Mutating a nanobody against an Acetatifactor DUF302 protein

The target is a DUF302 domain-containing protein from Acetatifactor: MDRLAENQYKLDININQMKKVGFKFDHELEEYVYKFPVYKYNGIPLIFCKLGIDEDTKRIWFNVCDSNNILYSPYYYKEFGKNRIIPQIEKEILKVLNKLKATKVN

The starting nanobody, numbered sequentially like the target, is: QVQLQESGGGLVQPGGSLRLSCAASGDISNFLQMGWYRQSPGKQRELVATISRGGITYHVYSVKGRFTISRENAKNAWYLQMNSLKPEDTGVYYCHALSRTTSPSWGQGTQVTVSS

Here is the predicted structure of the unmutated complex.
Amino acid sequence: MDRLAENQYKLDININQMKKVGFKFDHELEEYVYKFPVYKYNGIPLIFCKLGIDEDTKRIWFNVCDSNNILYSPYYYKEFGKNRIIPQIEKEILKVLNKLKATKVN
Amino acid sequence: QVQLQESGGGLVQPGGSLRLSCAASGDISNFLQMGWYRQSPGKQRELVATISRGGITYHVYSVKGRFTISRENAKNAWYLQMNSLKPEDTGVYYCHALSRTTSPSWGQGTQVTVSS
């Protein structure tokens, strides 16, 4: 199953609009990001997505990370195998893209 | 496409030191995170250390206090100073970068062997 790729979506909003919808400045990345959980276990968020917008192209980029902001390796590398968490992560990302009214660029 | 190349690996005795370097082929000013992973035979790659665009560092517990990640943006490079090396630090070390537009970029790896 192919992963949801970055740069397949656009969202043409400025920084003021970003702040209003919930983007916050991330001091580690020095970017405005919309951070949200994409997997919970017993109600505790364990895996997160940090979603940003490239100011020049308006294309969405995102990272999938754990609670320490370290990339979630099973999302990125095939040697970790298939698991049910990956489709759930991508479902949650798509829900947020729809909520933010991002559009597919194909 | 930015390419990453590691250097500085080698054979060292327990207690010794090595300094790894990662050279990027292009401008790293837009990288969100830079780092080092390692892979021992028969195991999956594991994180060693990261440094964010804003300068925030993270080191895994097993290397904290012994390894130090740093960077030089002007040279498009970042480094891993490895002190007090142990046999369990043996493995292939990969530099790693995260940017806005693609999956993480990896170097080809450099071998570190800690043995007498």

Every structure and binding effect described here is predicted by computation rather than measured.

The first variant pairs T50I with R53L in the nanobody's CDR2 loop. Thr50 grazes target Ile70, while Arg53 makes a backbone hydrogen bond with target Glu28, rests against Leu29 and forms salt bridges with Glu30 and Glu31. Introduced into this binder, the pair is a large predicted setback for binding. No reliable pose emerges, perhaps because leucine offers those glutamates no opposite charge. The starting design remains the reference, the best so far, on which variants are built.

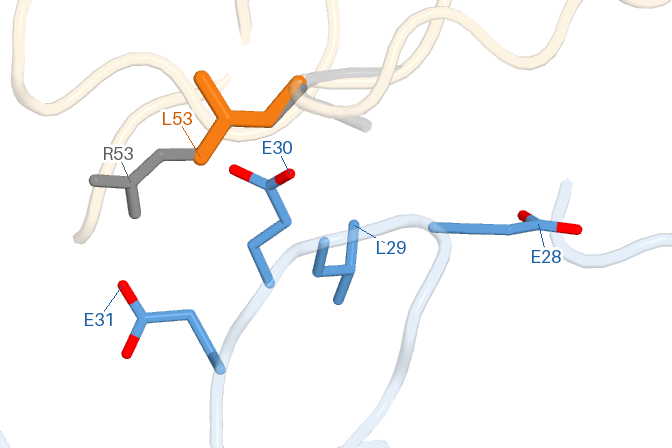
R53L overlaid on the reference pose, with the old side chain gray, the new one orange and target Glu28, Leu29, Glu30 and Glu31 blue. Here and below, any dashes link polar atoms that lie close in one sampled model; the text goes by what most predictions agree on, which may be fewer bonds.

Next come G54N and, in CDR3, T101G. Gly54 bonds backbone to backbone with target Glu28, and Thr101 lightly brushes target Glu6 and Asn7. Predicted binding goes down, and the binder's placement is uncertain. Adding a side chain may strain CDR2, or removing one may loosen CDR3.

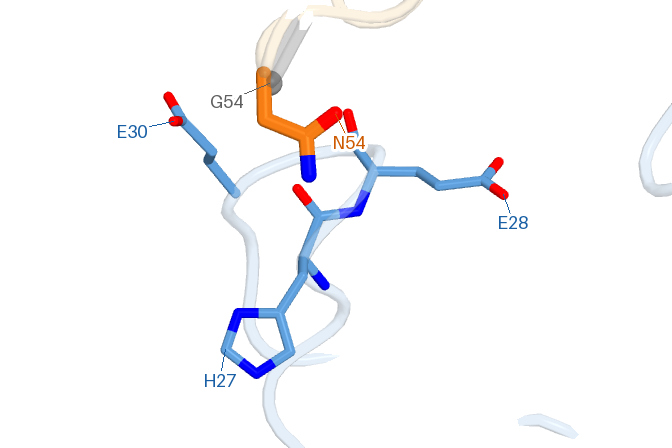
G54N overlaid on the reference pose near target His27, Glu28 and Glu30.

R53K with T102R changes the arginine facing target Glu30 and Glu31, and a CDR3 threonine that only skims target Glu6. The pair is computed to be affinity-reducing. Lysine preserves the charge, and without a dependable pose, contacts cannot explain the loss.

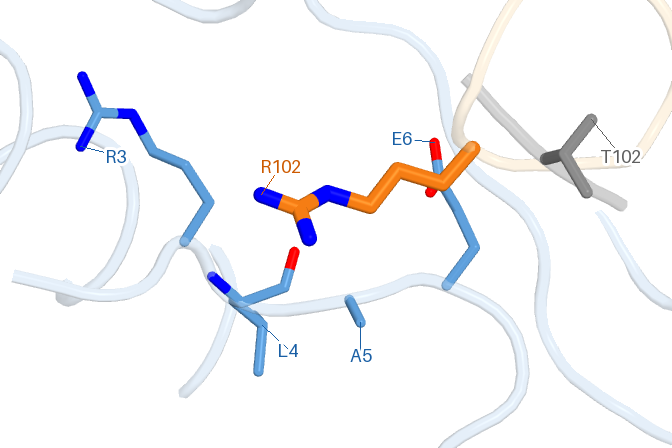
T102R overlaid on the reference pose near target Arg3, Leu4, Ala5 and Glu6.

Y58R with T102N replaces a CDR2 tyrosine lying against target Ile70, and that same lightly engaged threonine. Relative to the reference, this variant is expected to bind better. Arg58 forms a salt bridge with target Glu28. Asn102 hydrogen-bonds to the target backbone at Ala5, Asn7 and Phe62, and nestles against Ala5 and Phe62. An amide can both donate and accept hydrogen bonds, which plausibly suits exposed backbone. Either mutation could supply the gain, and both enter the reference.

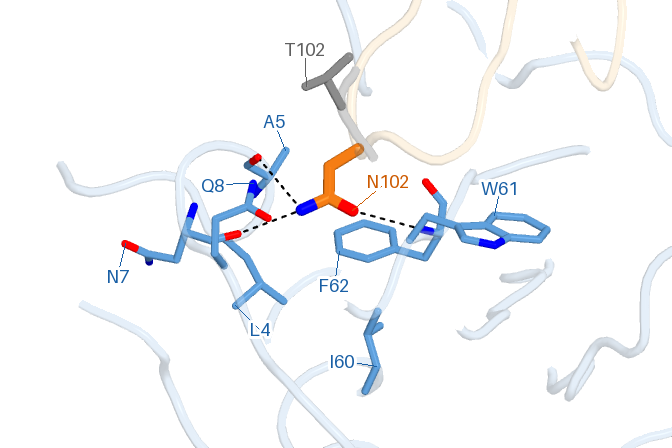
T102N near target Ala5, Asn7 and Phe62, with the old binder overlaid on the new pose.

I56W with L98M alters a CDR2 isoleucine resting on target Glu28 and a CDR3 leucine touching target Leu71. What they produce is tighter predicted binding. Trp56 stays against target Glu28, while Met98 meets target Asn63. The broad ring may cover more surface, or flexible methionine may fit more easily, though the contacts give no clear explanation. Both mutations are carried forward.

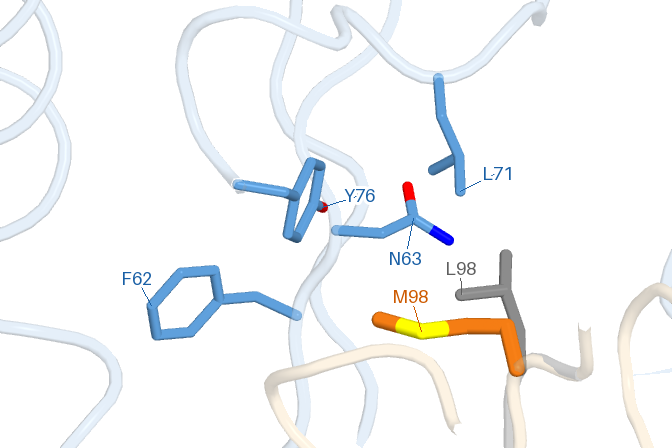
L98M beside target Phe62, Asn63, Leu71 and Tyr76.

G54I with H96S changes the glycine bonded to target Glu28 and a CDR3 histidine that scarcely reaches target Leu71. When they are applied, contact with the target is predicted to weaken greatly. No convincing complex results. Isoleucine branches close to the backbone and may forbid a loop shape that glycine allows.

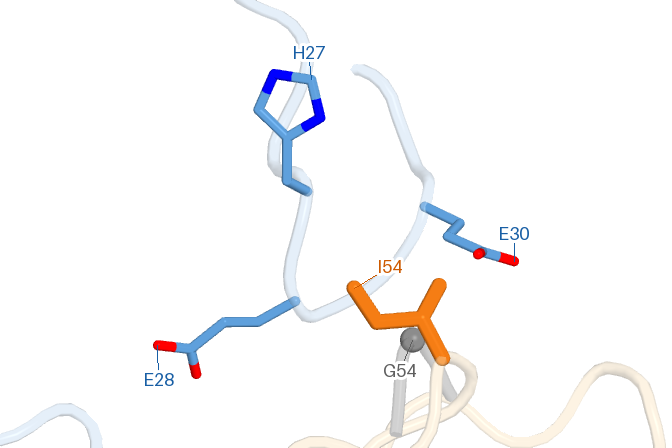
G54I overlaid on the reference pose beside target His27, Glu28 and Glu30.

R53K now comes with N102T. In this reference Arg53 pairs with target Glu31, touches Leu29 and bonds to the Glu28 backbone, while Asn102 holds the target backbone around Ala5 and Phe62. Together the mutations are a setback for modelled binding. Lys53 keeps the salt bridge but loses the backbone bond, and Thr102 keeps the packing without the hydrogen bonds. Those losses seem to outweigh added contacts, including those of binder Met98 with target Leu71 and Tyr76.

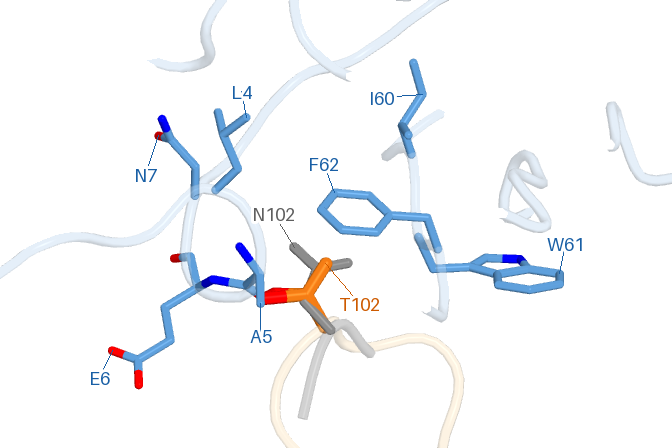
N102T among target Ala5, Asn7 and Phe62.

R100K and S103L both lie in CDR3. Arg100 forms a salt bridge with target Glu31 and leans on Asp54 and Trp61, whereas Ser103 hardly meets target Ala5 and Tyr76. Computed binding goes up, and this variant becomes the reference. Lys100 retains the arginine's contacts and also packs against target Glu31, while Leu103 settles onto target Ala5. Closer packing at either position may be responsible.

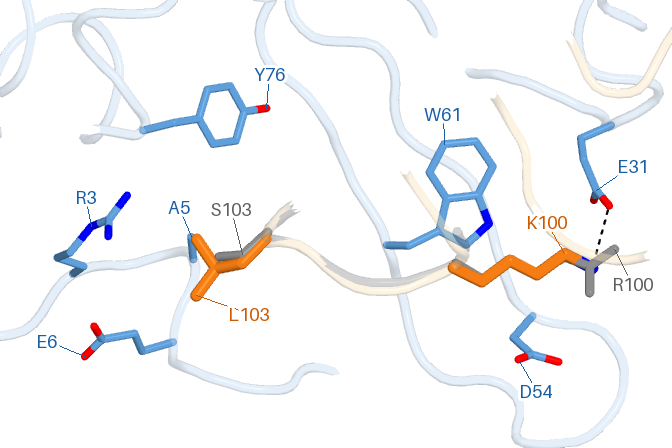
R100K and S103L with target Ala5, Glu31, Asp54, Trp61 and Tyr76.

L32M with N102F replaces a CDR1 leucine seated against target Leu29, Glu31 and Trp61, along with the backbone-binding asparagine. The prediction marks this pair as strongly affinity-reducing. The binder finds no trustworthy placement. Phenylalanine is bulky and lacks the amide's hydrogen-bonding groups, though methionine may also disturb the leucine's fit.

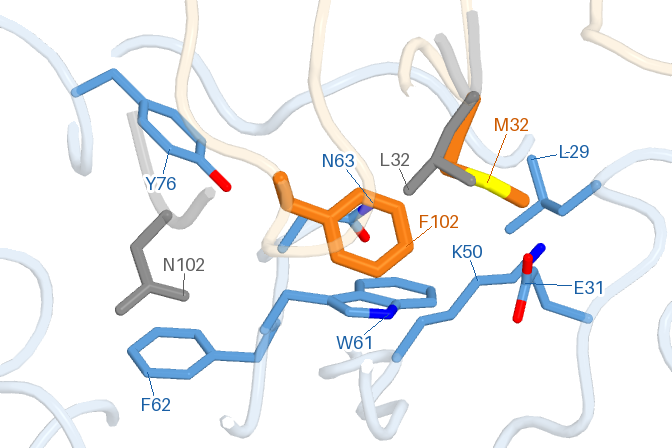
N102F and L32M overlaid on the reference pose near target Leu29, Glu31, Trp61 and Phe62.

G54S and R58T both change partners of target Glu28, which Gly54 holds by the backbone and Arg58 by charge. Relative to the reference, the variant is expected to bind worse. Ser54 keeps the backbone bond and adds hydrogen bonds to the target backbone at His27 and Glu28, and binder Gln44 gains contact with target Phe80. Thr58, however, has no steady partner. The lost salt bridge may matter more than these additions.

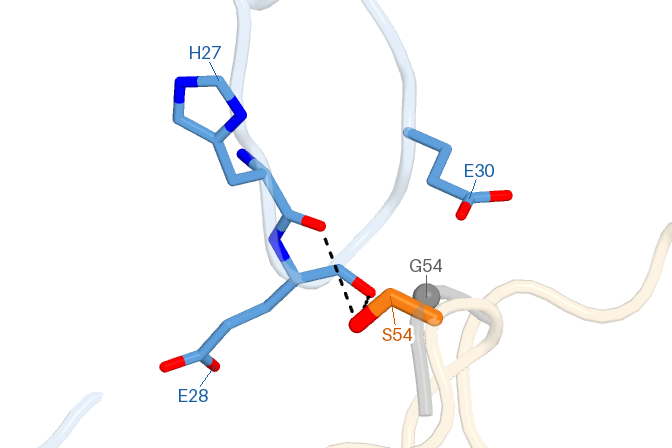
G54S beside target His27, Glu28 and Glu30.

G54S appears again, with S52T. Like Gly54, binder Ser52 hydrogen-bonds to the backbone of target Glu28, and it also packs against that residue. What this pair produces is much weaker predicted binding, with no well-defined pose. Since Ser54 can be accommodated in the previous variant, threonine's extra methyl group may crowd the loop, alone or together with the serine.

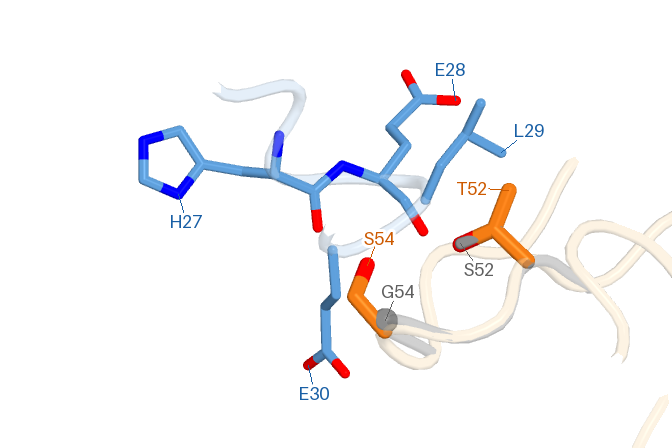
G54S and S52T overlaid on the reference pose near target His27, Glu28, Leu29 and Glu30.

G54L with R58K revisits the backbone bond and the salt bridge to target Glu28. With these applied, modelled contact with the target weakens sharply, and the arrangement of the complex is unresolved. Keeping a positive charge at binder position 58 is not enough here. Leucine may be too large for the glycine's place, or lysine may not reproduce arginine's reach.

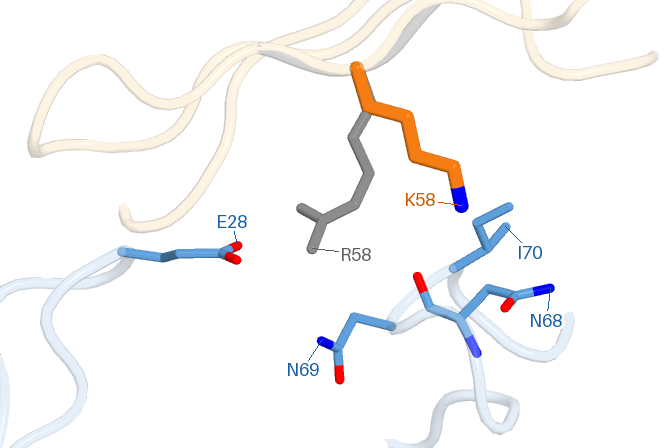
R58K overlaid on the reference pose near target Glu28, Asn68, Asn69 and Ile70.

R53I with N102G replaces the arginine that touches target Leu29 and pairs with Glu31, and the asparagine bonded to target Ala5, Asn7 and Phe62. In this binder they are a major setback for predicted binding. No pose is secure, but isoleucine cannot form a salt bridge and glycine has no side chain to bond with, so both loops probably lose their hold.

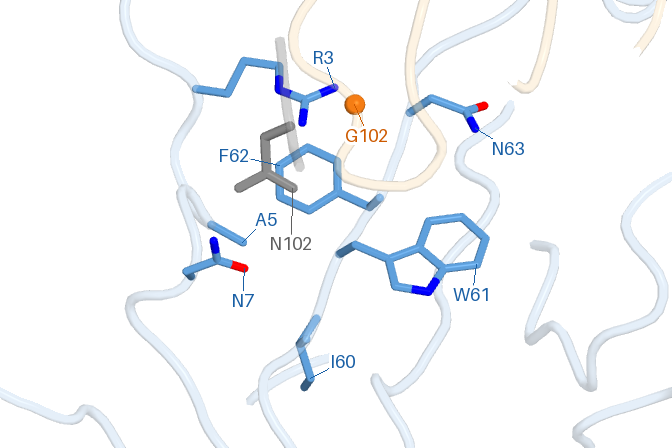
N102G near target Ala5, Asn7, Trp61 and Phe62.

L32A and R53K change binder residues that share target Leu29 and Glu31, with Leu32 also reaching target Trp61. They are computed to be heavily affinity-reducing, and the binding geometry is left in doubt. Lys53 can keep the salt bridge, as seen earlier, so a gap left by the small alanine is a reasonable suspect, although its effect is not isolated.

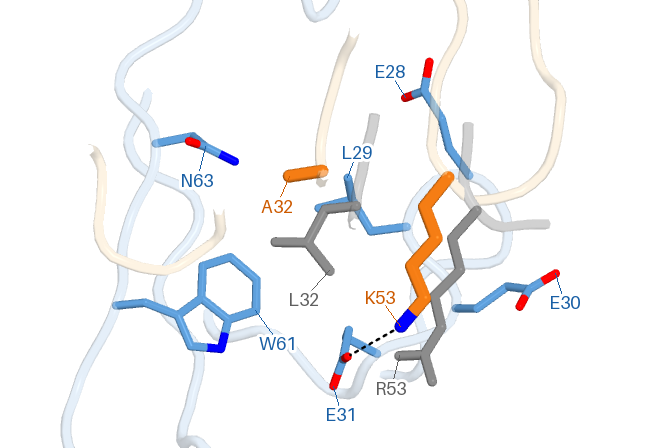
R53K and L32A with target Leu29, Glu30, Glu31 and Trp61.

T101S with N102V alters neighbours in CDR3. Thr101 now just skirts target Trp61 and Phe62, while Asn102 bonds to the target backbone. Against the reference, this variant is predicted to bind far worse. Ser101 remains marginal, and Val102 still lies against target Ala5 and Phe62, but the hydrogen bonds are gone. Filling this site seems insufficient if the target's polar backbone groups go unpartnered.

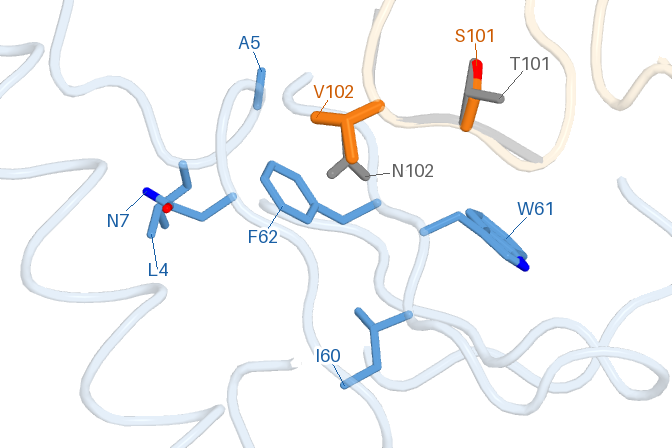
N102V and T101S beside target Ala5, Asn7, Trp61 and Phe62.

G54N with N102L changes the binder's links to the target backbone at Glu28 and at Ala5, Asn7 and Phe62. The result is far weaker computed binding. Asn54 merely rests on target Glu28, and Leu102 touches target Glu6, Trp61, Phe62 and Asn63 without hydrogen bonding. Elsewhere, binder Ser52 loses its bond to target Glu28, Lys100 leaves target Asp54, and Leu103 leaves target Ala5. Such scattered losses suggest that both loops are unseated.

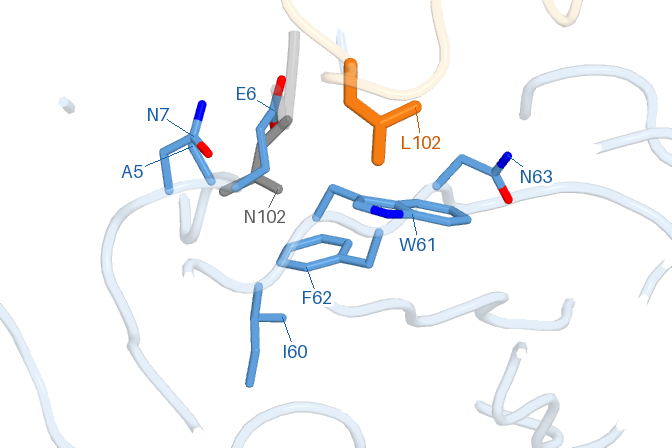
N102L among target Glu6, Trp61, Phe62 and Asn63.

R58S with K100R replaces the arginine paired with target Glu28 and the lysine that meets target Glu31, Asp54 and Trp61. Once they are applied, contact with the target is expected to weaken. Ser58 only grazes target Ile70, while Arg100 keeps its salt bridge and most of the lysine's packing. The missing charge at position 58 is a likely cause, though the return to arginine may contribute.

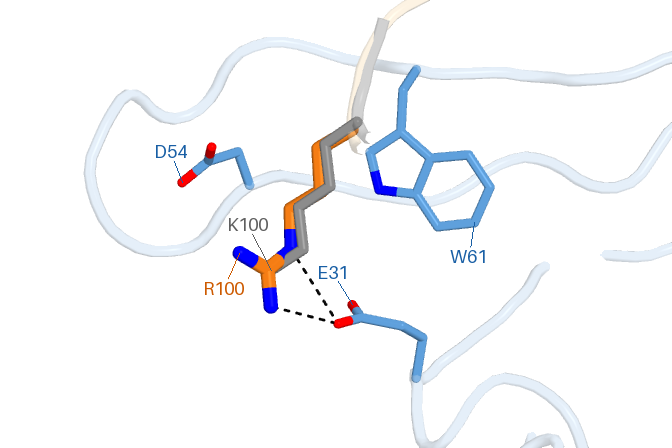
K100R beside target Glu31, Asp54 and Trp61.

K100R is also paired with N102S, changing the same lysine at target Glu31 and the asparagine bonded to target Ala5, Asn7 and Phe62. Introduced together, they are a predicted setback for binding. Arg100 again keeps the salt bridge. Ser102 touches target Ala5 but hydrogen-bonds only to Phe62, suggesting that a short hydroxyl side chain cannot span the site as the amide does.

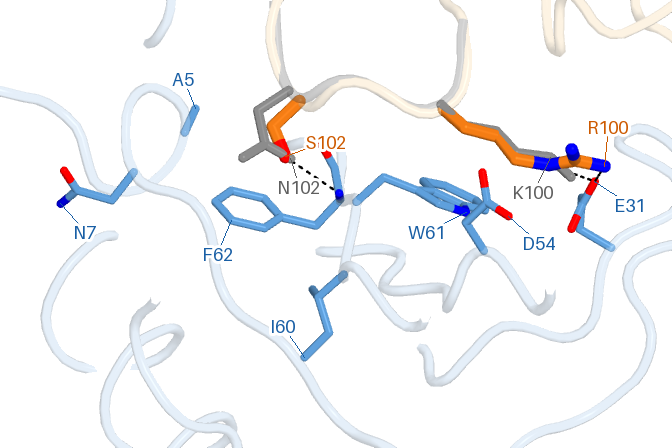
N102S and K100R with target Ala5, Asn7, Glu31, Asp54, Trp61 and Phe62.

The best design overall carries I56W, Y58R, L98M, R100K, T102N and S103L. It is predicted to bind far better than the start, with moderate confidence in the modelled interface. Its sequence is: QVQLQESGGGLVQPGGSLRLSCAASGDISNFLQMGWYRQSPGKQRELVATISRGGWTRHVYSVKGRFTISRENAKNAWYLQMNSLKPEDTGVYYCHAMSKTNLPSWGQGTQVTVSS

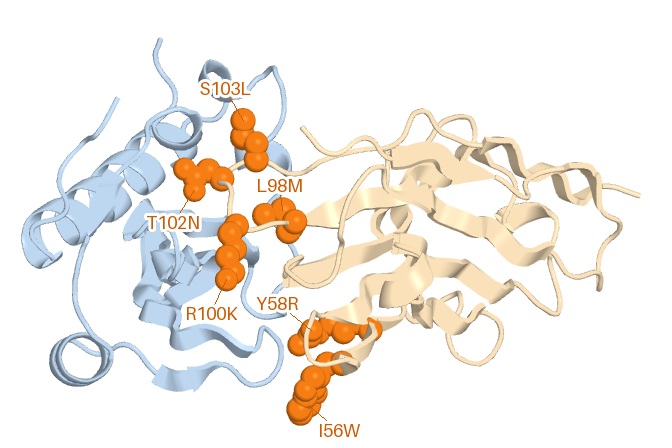
The whole final complex, with the target pale blue, the binder pale orange and side chains that differ from the start as orange spheres.

For this target, the predictions favor a binder that meets acidic side chains with positive charge and exposed backbone with hydrogen bonds. Binder Arg58 pairs with target Glu28, and binder Arg53 and Lys100 pair with target Glu31. Small residues in CDR2, Ser52 and Gly54, hold the backbone of target Glu28. In CDR3, the favored residue at position 102 is asparagine, whose amide reaches the target backbone at Ala5, Asn7 and Phe62.

Around these polar contacts, the predictions favor hydrophobic packing. Binder Leu32 sits against target Leu29, Glu31 and Trp61, and binder Leu47, Trp56, Met98, Leu103 and Pro104 cover target Ile70, Glu28, Leu71, Ala5 and Tyr76, respectively.

The predictions disfavor variants that give binder position 54 a side chain, remove the charge at 53 or 58, or trade Asn102 for a nonpolar or shorter residue. Even conservative replacements of Leu32, Ser52, Arg53 and Arg58 occur only in variants with weaker predicted binding. Because the mutations always come in pairs, these preferences are inferences, best supported where the pattern recurs with different partners, as it does at Arg53, Gly54 and Asn102.